# Mutating a nanobody against a RelE/ParE family toxin

The target is a type II toxin-antitoxin system RelE/ParE family toxin from Salinarimonas.

Target sequence: MPARLRIAPAAARDLDKVRLWLRQPGSGRQASLALRNIAAAIADLASAPFRWPESVDHPRRRVRIVRGHTIVYRVEPDDPLLPAEETRVIVLRVFQPRQNRVLG

Starting nanobody, numbered sequentially along the chain: QVQLVESGGGLVQAGGSLRLSCAASGSILIILTAGWYRQAPGKQREVVATSAVDGSTNYADSVKGRFTISRDNDKNTVDLQMNNLKPEDTADYYCRARILRRAGGDEDYWGQGTQVTVSS

Predicted complex (target, then binder):
Amino acid sequence: MPARLRIAPAAARDLDKVRLWLRQPGSGRQASLALRNIAAAIADLASAPFRWPESVDHPRRRVRIVRGHTIVYRVEPDDPLLPAEETRVIVLRVFQPRQNRVLG
Amino acid sequence: QVQLVESGGGLVQAGGSLRLSCAASGSILIILTAGWYRQAPGKQREVVATSAVDGSTNYADSVKGRFTISRDNDKNTVDLQMNNLKPEDTADYYCRARILRRAGGDEDYWGQGTQVTVSS
């Protein structure tokens, strides 16, 4: 029933940065929770490919925010009338939270 | 290529403990769902414990309170701590995981199995 998942190379590298965070002293619990929430969010994209909105700047890209991380993805075919199992979700980026916003 | 390799099986007396470990290797990005299954001789394979991607866990009624599933997303391992073992826990134990690969997307994988024998 869910869509098939694919990961673009840039998104794989983004997720590698989250894993590096896990290895830093004192951050493992928060990084582990973040990775879990991101993984769950990616799985949800497969179940509901068209639920989250298109980017204003990039109409064929969709954006979901989870614990401050921004997941950018697209759906092939980009036809909201199709059931999920007839589509493929391609995760394009996973941006880190804006830590600077907390300081400013 | 992704592989799941189980370890930790063996012979143990009733009341004892064993820890099974499932290590995923290869071009792995994320383990999505994972679980432990078992099959006793002449019986169908049954679910023992599952770890959903959101952190929730489920257990077969026969093992609740005795078995604990856990995962390590950094090491890509899924472990099953088995306490207060009983002879009816004797079976081949298999790891299963849905894995998001770096290339090729998501796929389900099974390990080769590890034997647990619980003697009286």
């Amino acid at each position: 029933m869910p869509a098939r998942l694919r990961i673009a190379p840039a998104a794989a590298r983004d997720l590698d940065k989250v894993r590096l965070w896990l290895r830093q002293p004192g951050s493992g619990r928060q990084a582990s929770l973040a990775l879990r929430n991101i993984a769950a969010a990616i799985a949800d994209l497969a179940s509901a490919p068209f639920r989250w909105p298109e980017s204003v700047d990039h109409p064929r890209r969709r954006v979901r925010i989870v614990r401050g991380h921004t997941i950018v993805y697209r759906v092939e075919p980009d036809d909201p009338l199709l059931p999920a199992e007839e589509t493929r979700v391609i995760v394009l980026r996973v941006f880190q939270p804006r830590q600077n916003r907390v300081l400013g | 290529q992704v592989q799941l390799v189980e370890s930790g099986g063996g012979l143990v007396q009733a009341g004892g403990s064993l820890r099974l470990s499932c290590a995923a290797s290869g071009s792995i990005l994320i383990i999505l769902t994972a679980g432990w299954y078992r099959q006793a001789p002449g019986k169908q394979r049954e679910v023992v414990a599952t770890s959903a991607v959101d952190g929730s866990t489920n257990y077969a009624d026969s093992v609740k309170g005795r078995f604990t599933i856990s995962r390590d997303n950094d090491k890509n391992t899924v472990d099953l701590q088995m306490n207060n073992l009983k002879p009816e826990d004797t079976a081949d134990y298999y790891c299963r995981a849905r894995i998001l690969r770096r290339a090729g997307g998501d796929e389900d994988y099974w390990g080769q199995g590890t034997q647990v024998t619980v003697s009286s």

Every structure and change in binding here comes from prediction, not measurement.

## Round 1: D54N

Q: How does the D54N variant bind the target compared with the starting design?

A: It is predicted to bind more tightly and becomes the baseline for further mutations. This CDR2 position loses its negative charge but only grazes target R36 and A40, before and after. Elsewhere, binder L32 now packs against target L5 and A43, so the benefit may be indirect.

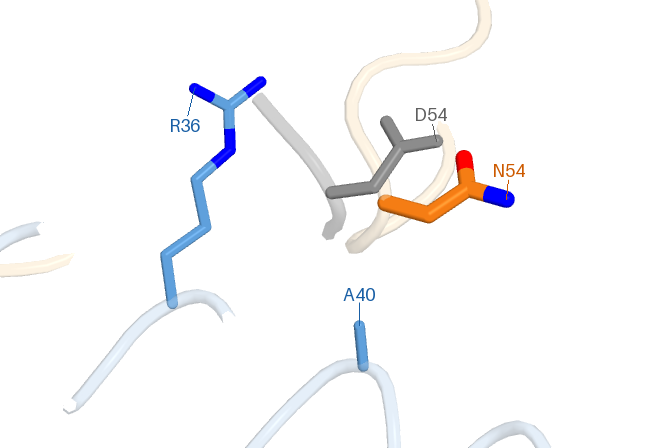
D54N beside target R36 and A40, with the old side chain gray, the new one orange and target residues blue. In every panel, a dashed line is a polar contact in that particular model; only those that persist from model to model count as bonds in the text.

## Round 2: R102I

Q: For binding to the target, is R102I an upgrade or a downgrade?

A: A predicted upgrade, making D54N/R102I the baseline. This CDR3 residue trades a salt bridge with target D16 for hydrophobic contact with target L15, and the pose shifts. Binder L29 reaches target A39, binder I30 reaches target A43, and framework residue D74 forms a salt bridge with target R36. Binder L29 loses its backbone hydrogen bond to target R19, and binder V53 leaves target A39 and A40. With so much moving, no single contact can take the credit.

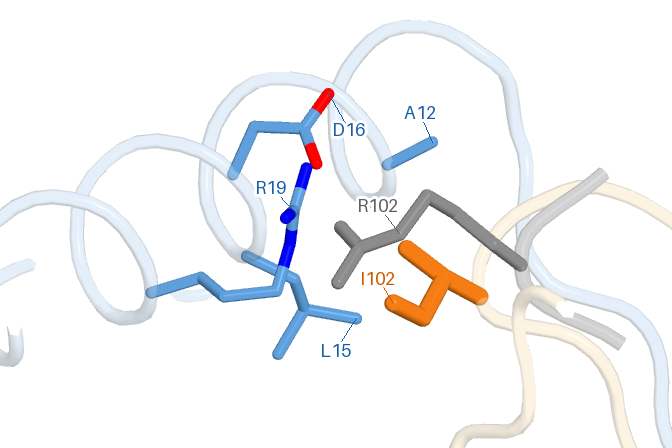
R102I near target A12, L15, D16 and R19, with the old binder laid onto the new pose.

## Round 3: A103P

Q: Is binding to the target enhanced by A103P?

A: No, predicted binding is essentially unaltered, and the baseline stands. In CDR3, alanine only brushes target I7 and A12, whereas proline rests against A12. The rigid ring is tolerated, but its closer contact brings no clear gain.

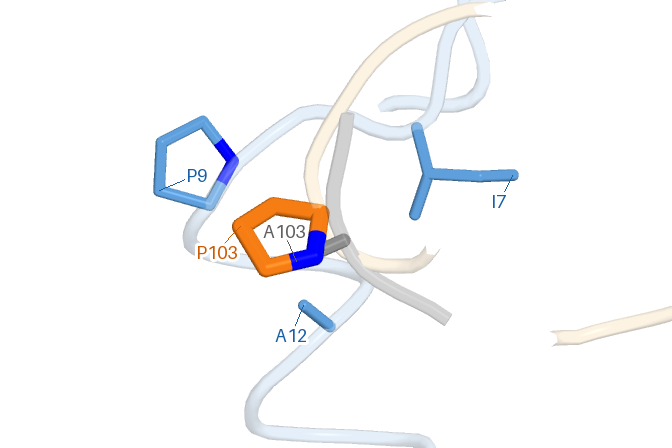
A103P beside target I7, P9 and A12.

## Round 4: I102N

Q: Would I102N help or hurt the interaction with the target?

A: It is predicted to help, and the baseline becomes D54N/R102N. Isoleucine lies against target L15, while asparagine instead packs against target R19 and hydrogen-bonds to it. A neutral polar group may suit this charged stretch of the target helix better than a hydrocarbon does.

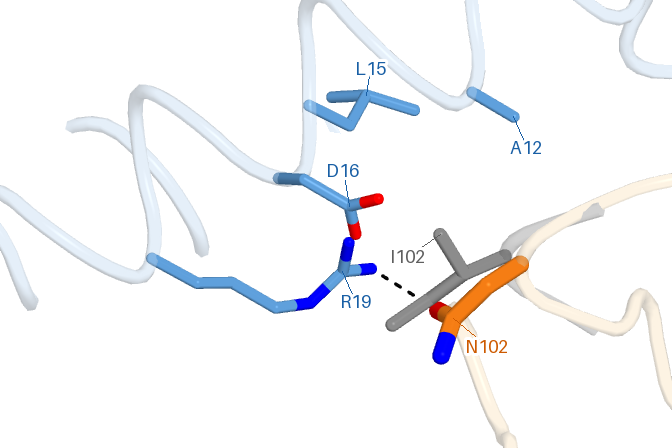
I102N among target A12, L15, D16 and R19.

## Round 5: V53Y

Q: How does V53Y fare against the target compared with the baseline?

A: It fares better in the prediction, so V53Y/D54N/R102N is carried forward. Valine at this CDR2 position contacts target A43. Tyrosine spreads across target A40, A43 and D44, hydrogen-bonding to both the backbone and side chain of D44, although binder I30 loses contact with A43. The small alanines probably leave room for a ring to lie along the helix with its hydroxyl within reach of a polar partner.

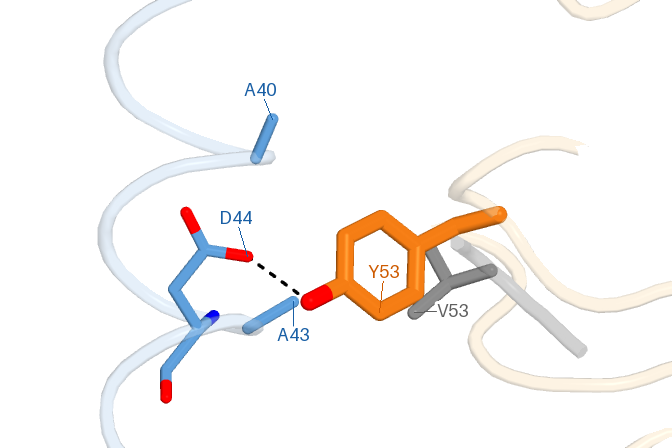
V53Y beside target A40, A43 and D44.

## Round 6: Y53L

Q: How does the Y53L variant bind compared with the baseline?

A: It is predicted to bind more weakly, so tyrosine stays. Leucine hardly reaches target A43, loses the contacts with target A40 and D44, and has no hydroxyl for hydrogen bonding. Binder I30 picks up target A40, while binder N102 stops packing against target R19. Hydrophobic character alone seems insufficient at position 53.

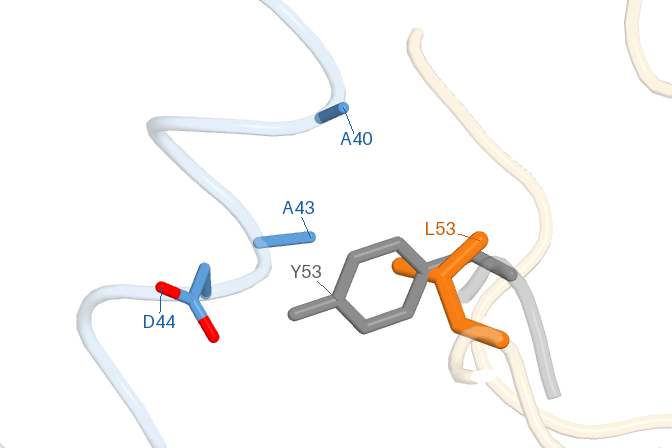
Y53L beside target A40, A43 and D44.

## Round 7: N102S

Q: Is N102S an upgrade or a downgrade for binding?

A: Neither; it is a predicted sideways move, and the baseline keeps N102. The smaller serine preserves the hydrogen bond to target R19 without packing against it, and binder D106 loses a hydrogen bond to the backbone of target L5. This suggests that polarity matters more than packing at position 102.

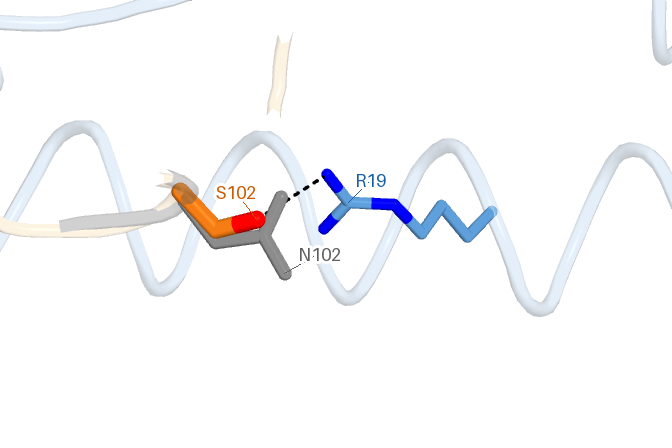
N102S next to target R19.

## Round 8: L29P

Q: Does L29P enhance binding to the target?

A: No, predicted binding is greatly diminished, and the mutation is dropped. This CDR1 leucine sits against target I7, L15 and A39, a hydrophobic patch spanning strand and helical residues. The variant cannot be placed reliably on the target, so its contacts are unknown. Proline is shorter and constrains the backbone, and may both vacate the patch and distort the loop.

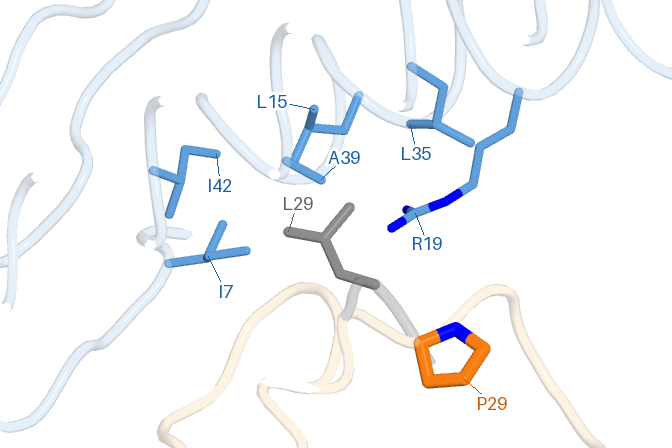
L29P with target I7, L15, R19, L35, A39 and I42.

## Round 9: E107S

Q: Would E107S help or hurt the interaction?

A: Neither, really, according to the prediction, and the baseline is unchanged. Glutamate and serine alike make only glancing contact with target R4 from this CDR3 position. The glutamate forms no salt bridge with it, which may be why its charge is dispensable.

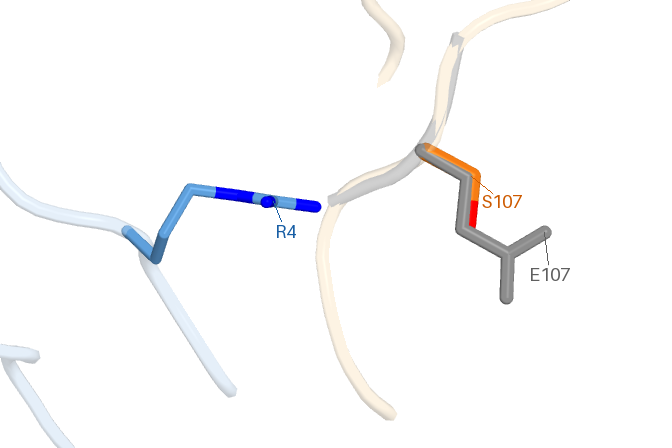
E107S next to target R4.

## Round 10: L32T

Q: Briefly, how does L32T fare compared with the baseline?

A: It is predicted to fare far worse, so L32 stays. This CDR1 leucine spans target L5 on the strand and A43 on a helix, while the shorter, more polar threonine only skims L5. Binder L29 also loses target L15, and binder Y53 loses its hydrogen bonds to target D44. Leucine here probably helps seat other parts of the interface.

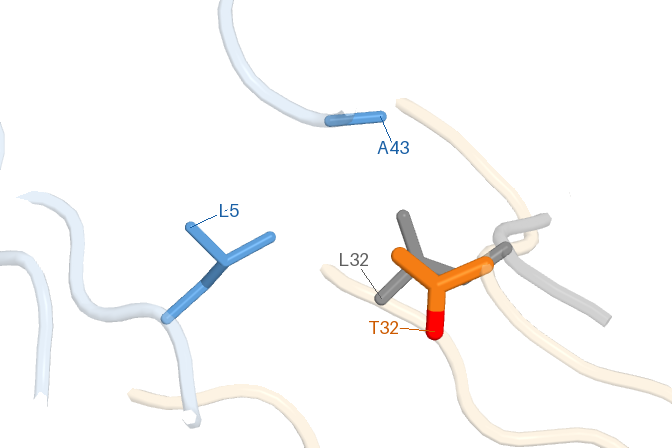
L32T beside target L5 and A43.

## Round 11: A103G

Q: How does the A103G variant bind relative to the baseline?

A: It is predicted to bind about as the baseline does and is not adopted. Like alanine, glycine lies at the fringe of target I7 and A12. Neighboring binder N102 leaves target R19, packs against target A12, and hydrogen-bonds to that residue's backbone and to target D16. The new contacts may offset those lost.

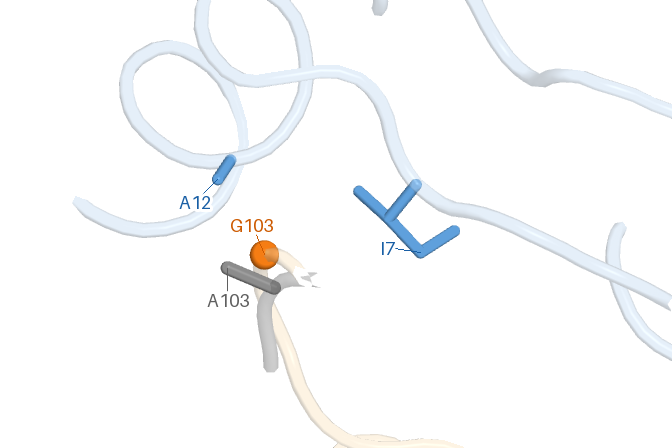
A103G beside target I7 and A12.

## Round 12: I30V

Q: For target binding, is I30V an upgrade or a downgrade?

A: A predicted downgrade, so I30 is retained. Shortening this CDR1 side chain by one carbon moves its contact from target A39 to A43, and binder Y53 loses its hydrogen bond to the backbone of target D44. Isoleucine's extra length may help align the binder along this helix.

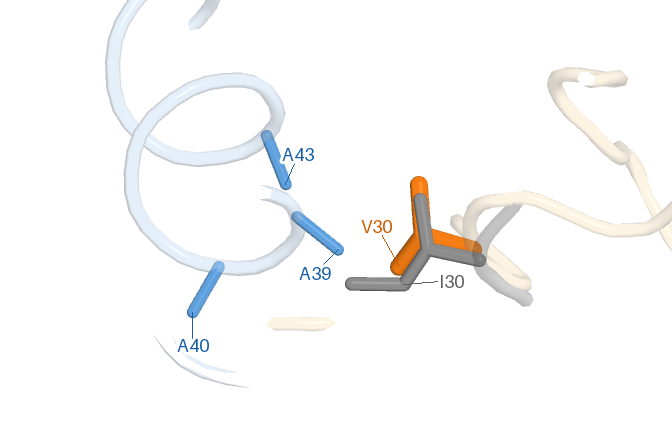
I30V beside target A39, A40 and A43.

## Round 13: Y53I

Q: Is binding enhanced by Y53I?

A: No, it is diminished in the model, and the baseline keeps Y53. Isoleucine gives up tyrosine's packing and its hydrogen bonds to target D44, leaving a faint contact with target A43. Binder I30 gains packing against A43, and binder D74 against target R36, but these apparently do not compensate. Like valine and leucine, isoleucine lacks tyrosine's reach and hydroxyl.

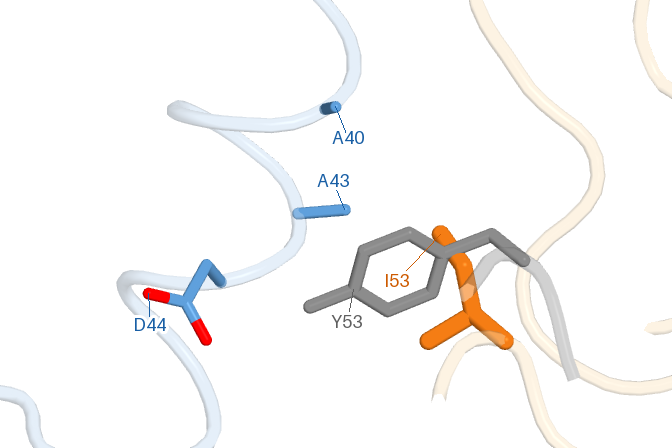
Y53I beside target A40, A43 and D44.

## Round 14: R98P

Q: Would R98P help or hurt the interaction with the target?

A: It is predicted to hurt badly and is discarded. Binder R98, in CDR3, packs against target R4 despite their like charges. Proline removes that repulsion, yet no dependable bound arrangement emerges. It may disrupt the backbone at the base of CDR3, so this result does not show that arginine itself is required.

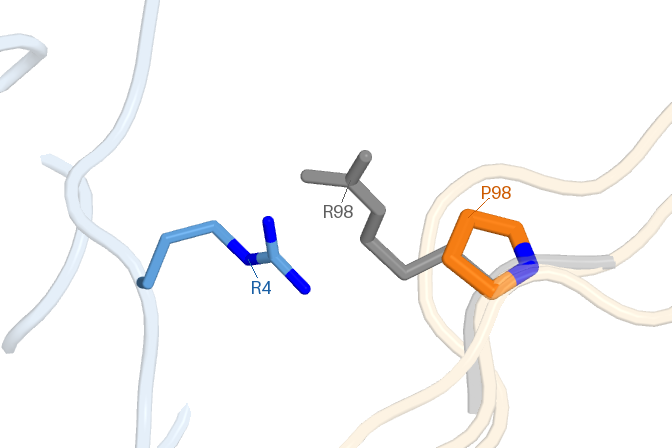
R98P near target R4, with the variant laid onto the earlier design's pose.

## Round 15: G105S

Q: In short, how does G105S fare compared with the baseline?

A: It is predicted to fare about equally, and the baseline stands. Either residue at this CDR3 position makes only slight contact with target L5 and R6. Binder D106 loses a hydrogen bond to the backbone of target L5, a loss also tolerated with N102S.

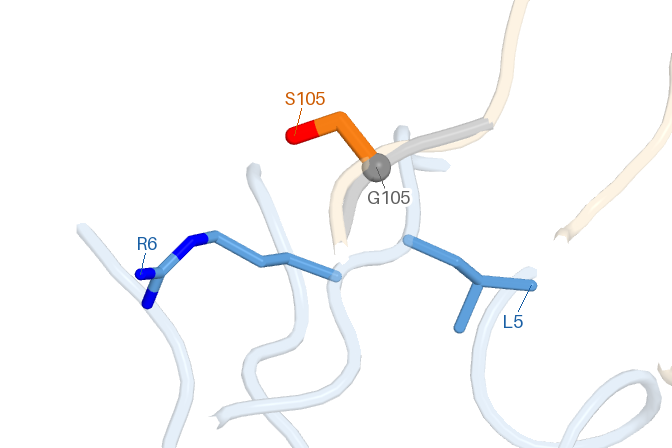
G105S beside target L5 and R6.

## Round 16: L29W

Q: How does the L29W variant bind compared with the baseline?

A: It is predicted to bind far more weakly, so L29 stays. Tryptophan keeps leucine's contacts with target I7, L15 and A39 and adds target I38 and I42. However, binder Y53 loses both its packing and its hydrogen bonds with target D44. The bulky ring may gain local contact at the cost of pulling CDR2 away.

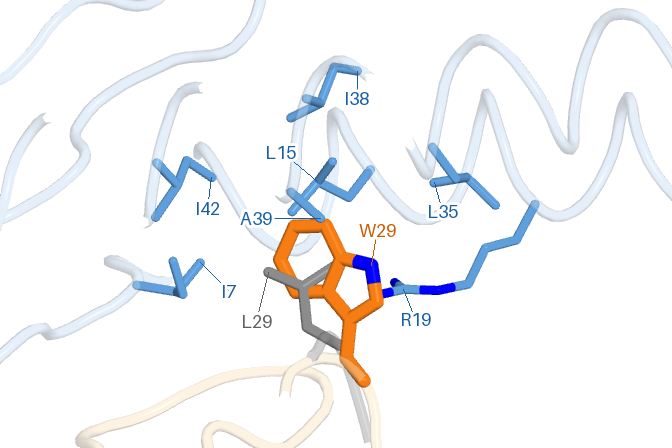
L29W among target I7, L15, R19, L35, I38, A39 and I42.

## What this target wants from a binder

The best design is V53Y/D54N/R102N. It has a confidently modelled interface and is predicted to bind far better than the starting nanobody.

Final sequence: QVQLVESGGGLVQAGGSLRLSCAASGSILIILTAGWYRQAPGKQREVVATSAYNGSTNYADSVKGRFTISRDNDKNTVDLQMNNLKPEDTADYYCRARILRNAGGDEDYWGQGTQVTVSS

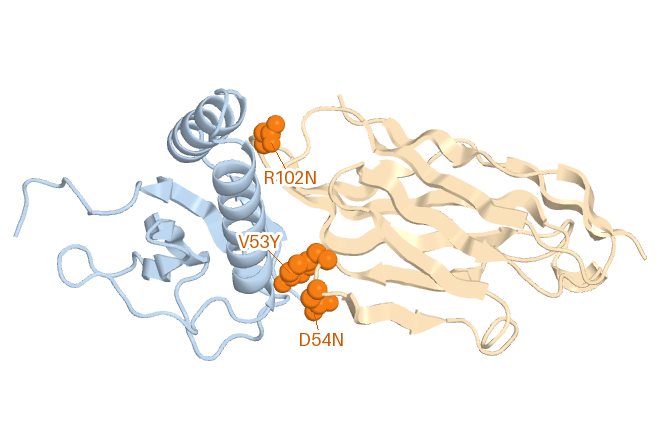
The final complex, with the target pale blue, the binder pale orange and side chains that differ from the start as orange spheres.

The predictions favor aliphatic side chains at binder L29, I30, L32 and the untested L100, together covering target L5, I7, L15, A39 and A43. At binder position 53 they favor tyrosine, which lies across the helix alanines and hydrogen-bonds to target D44. Asparagine is preferred to aspartate at 54, and position 102 does best with a small, neutral polar residue, asparagine or serine, near target R19.

The model also shows binder D74 and D106 forming salt bridges with target R36 and R4, respectively, and the backbones of binder G104 and D106 pairing with the target strand at I7 and L5. No mutation tests these positions directly.

The predictions argue against proline at binder 29 or 98, tryptophan at 29, shorter side chains at 30 or 32, and aliphatic replacements at 53. The mutations tried at 103, 105 and 107 make little difference. Extra contact at one position is worth avoiding when it costs the fit between binder Y53 and target D44.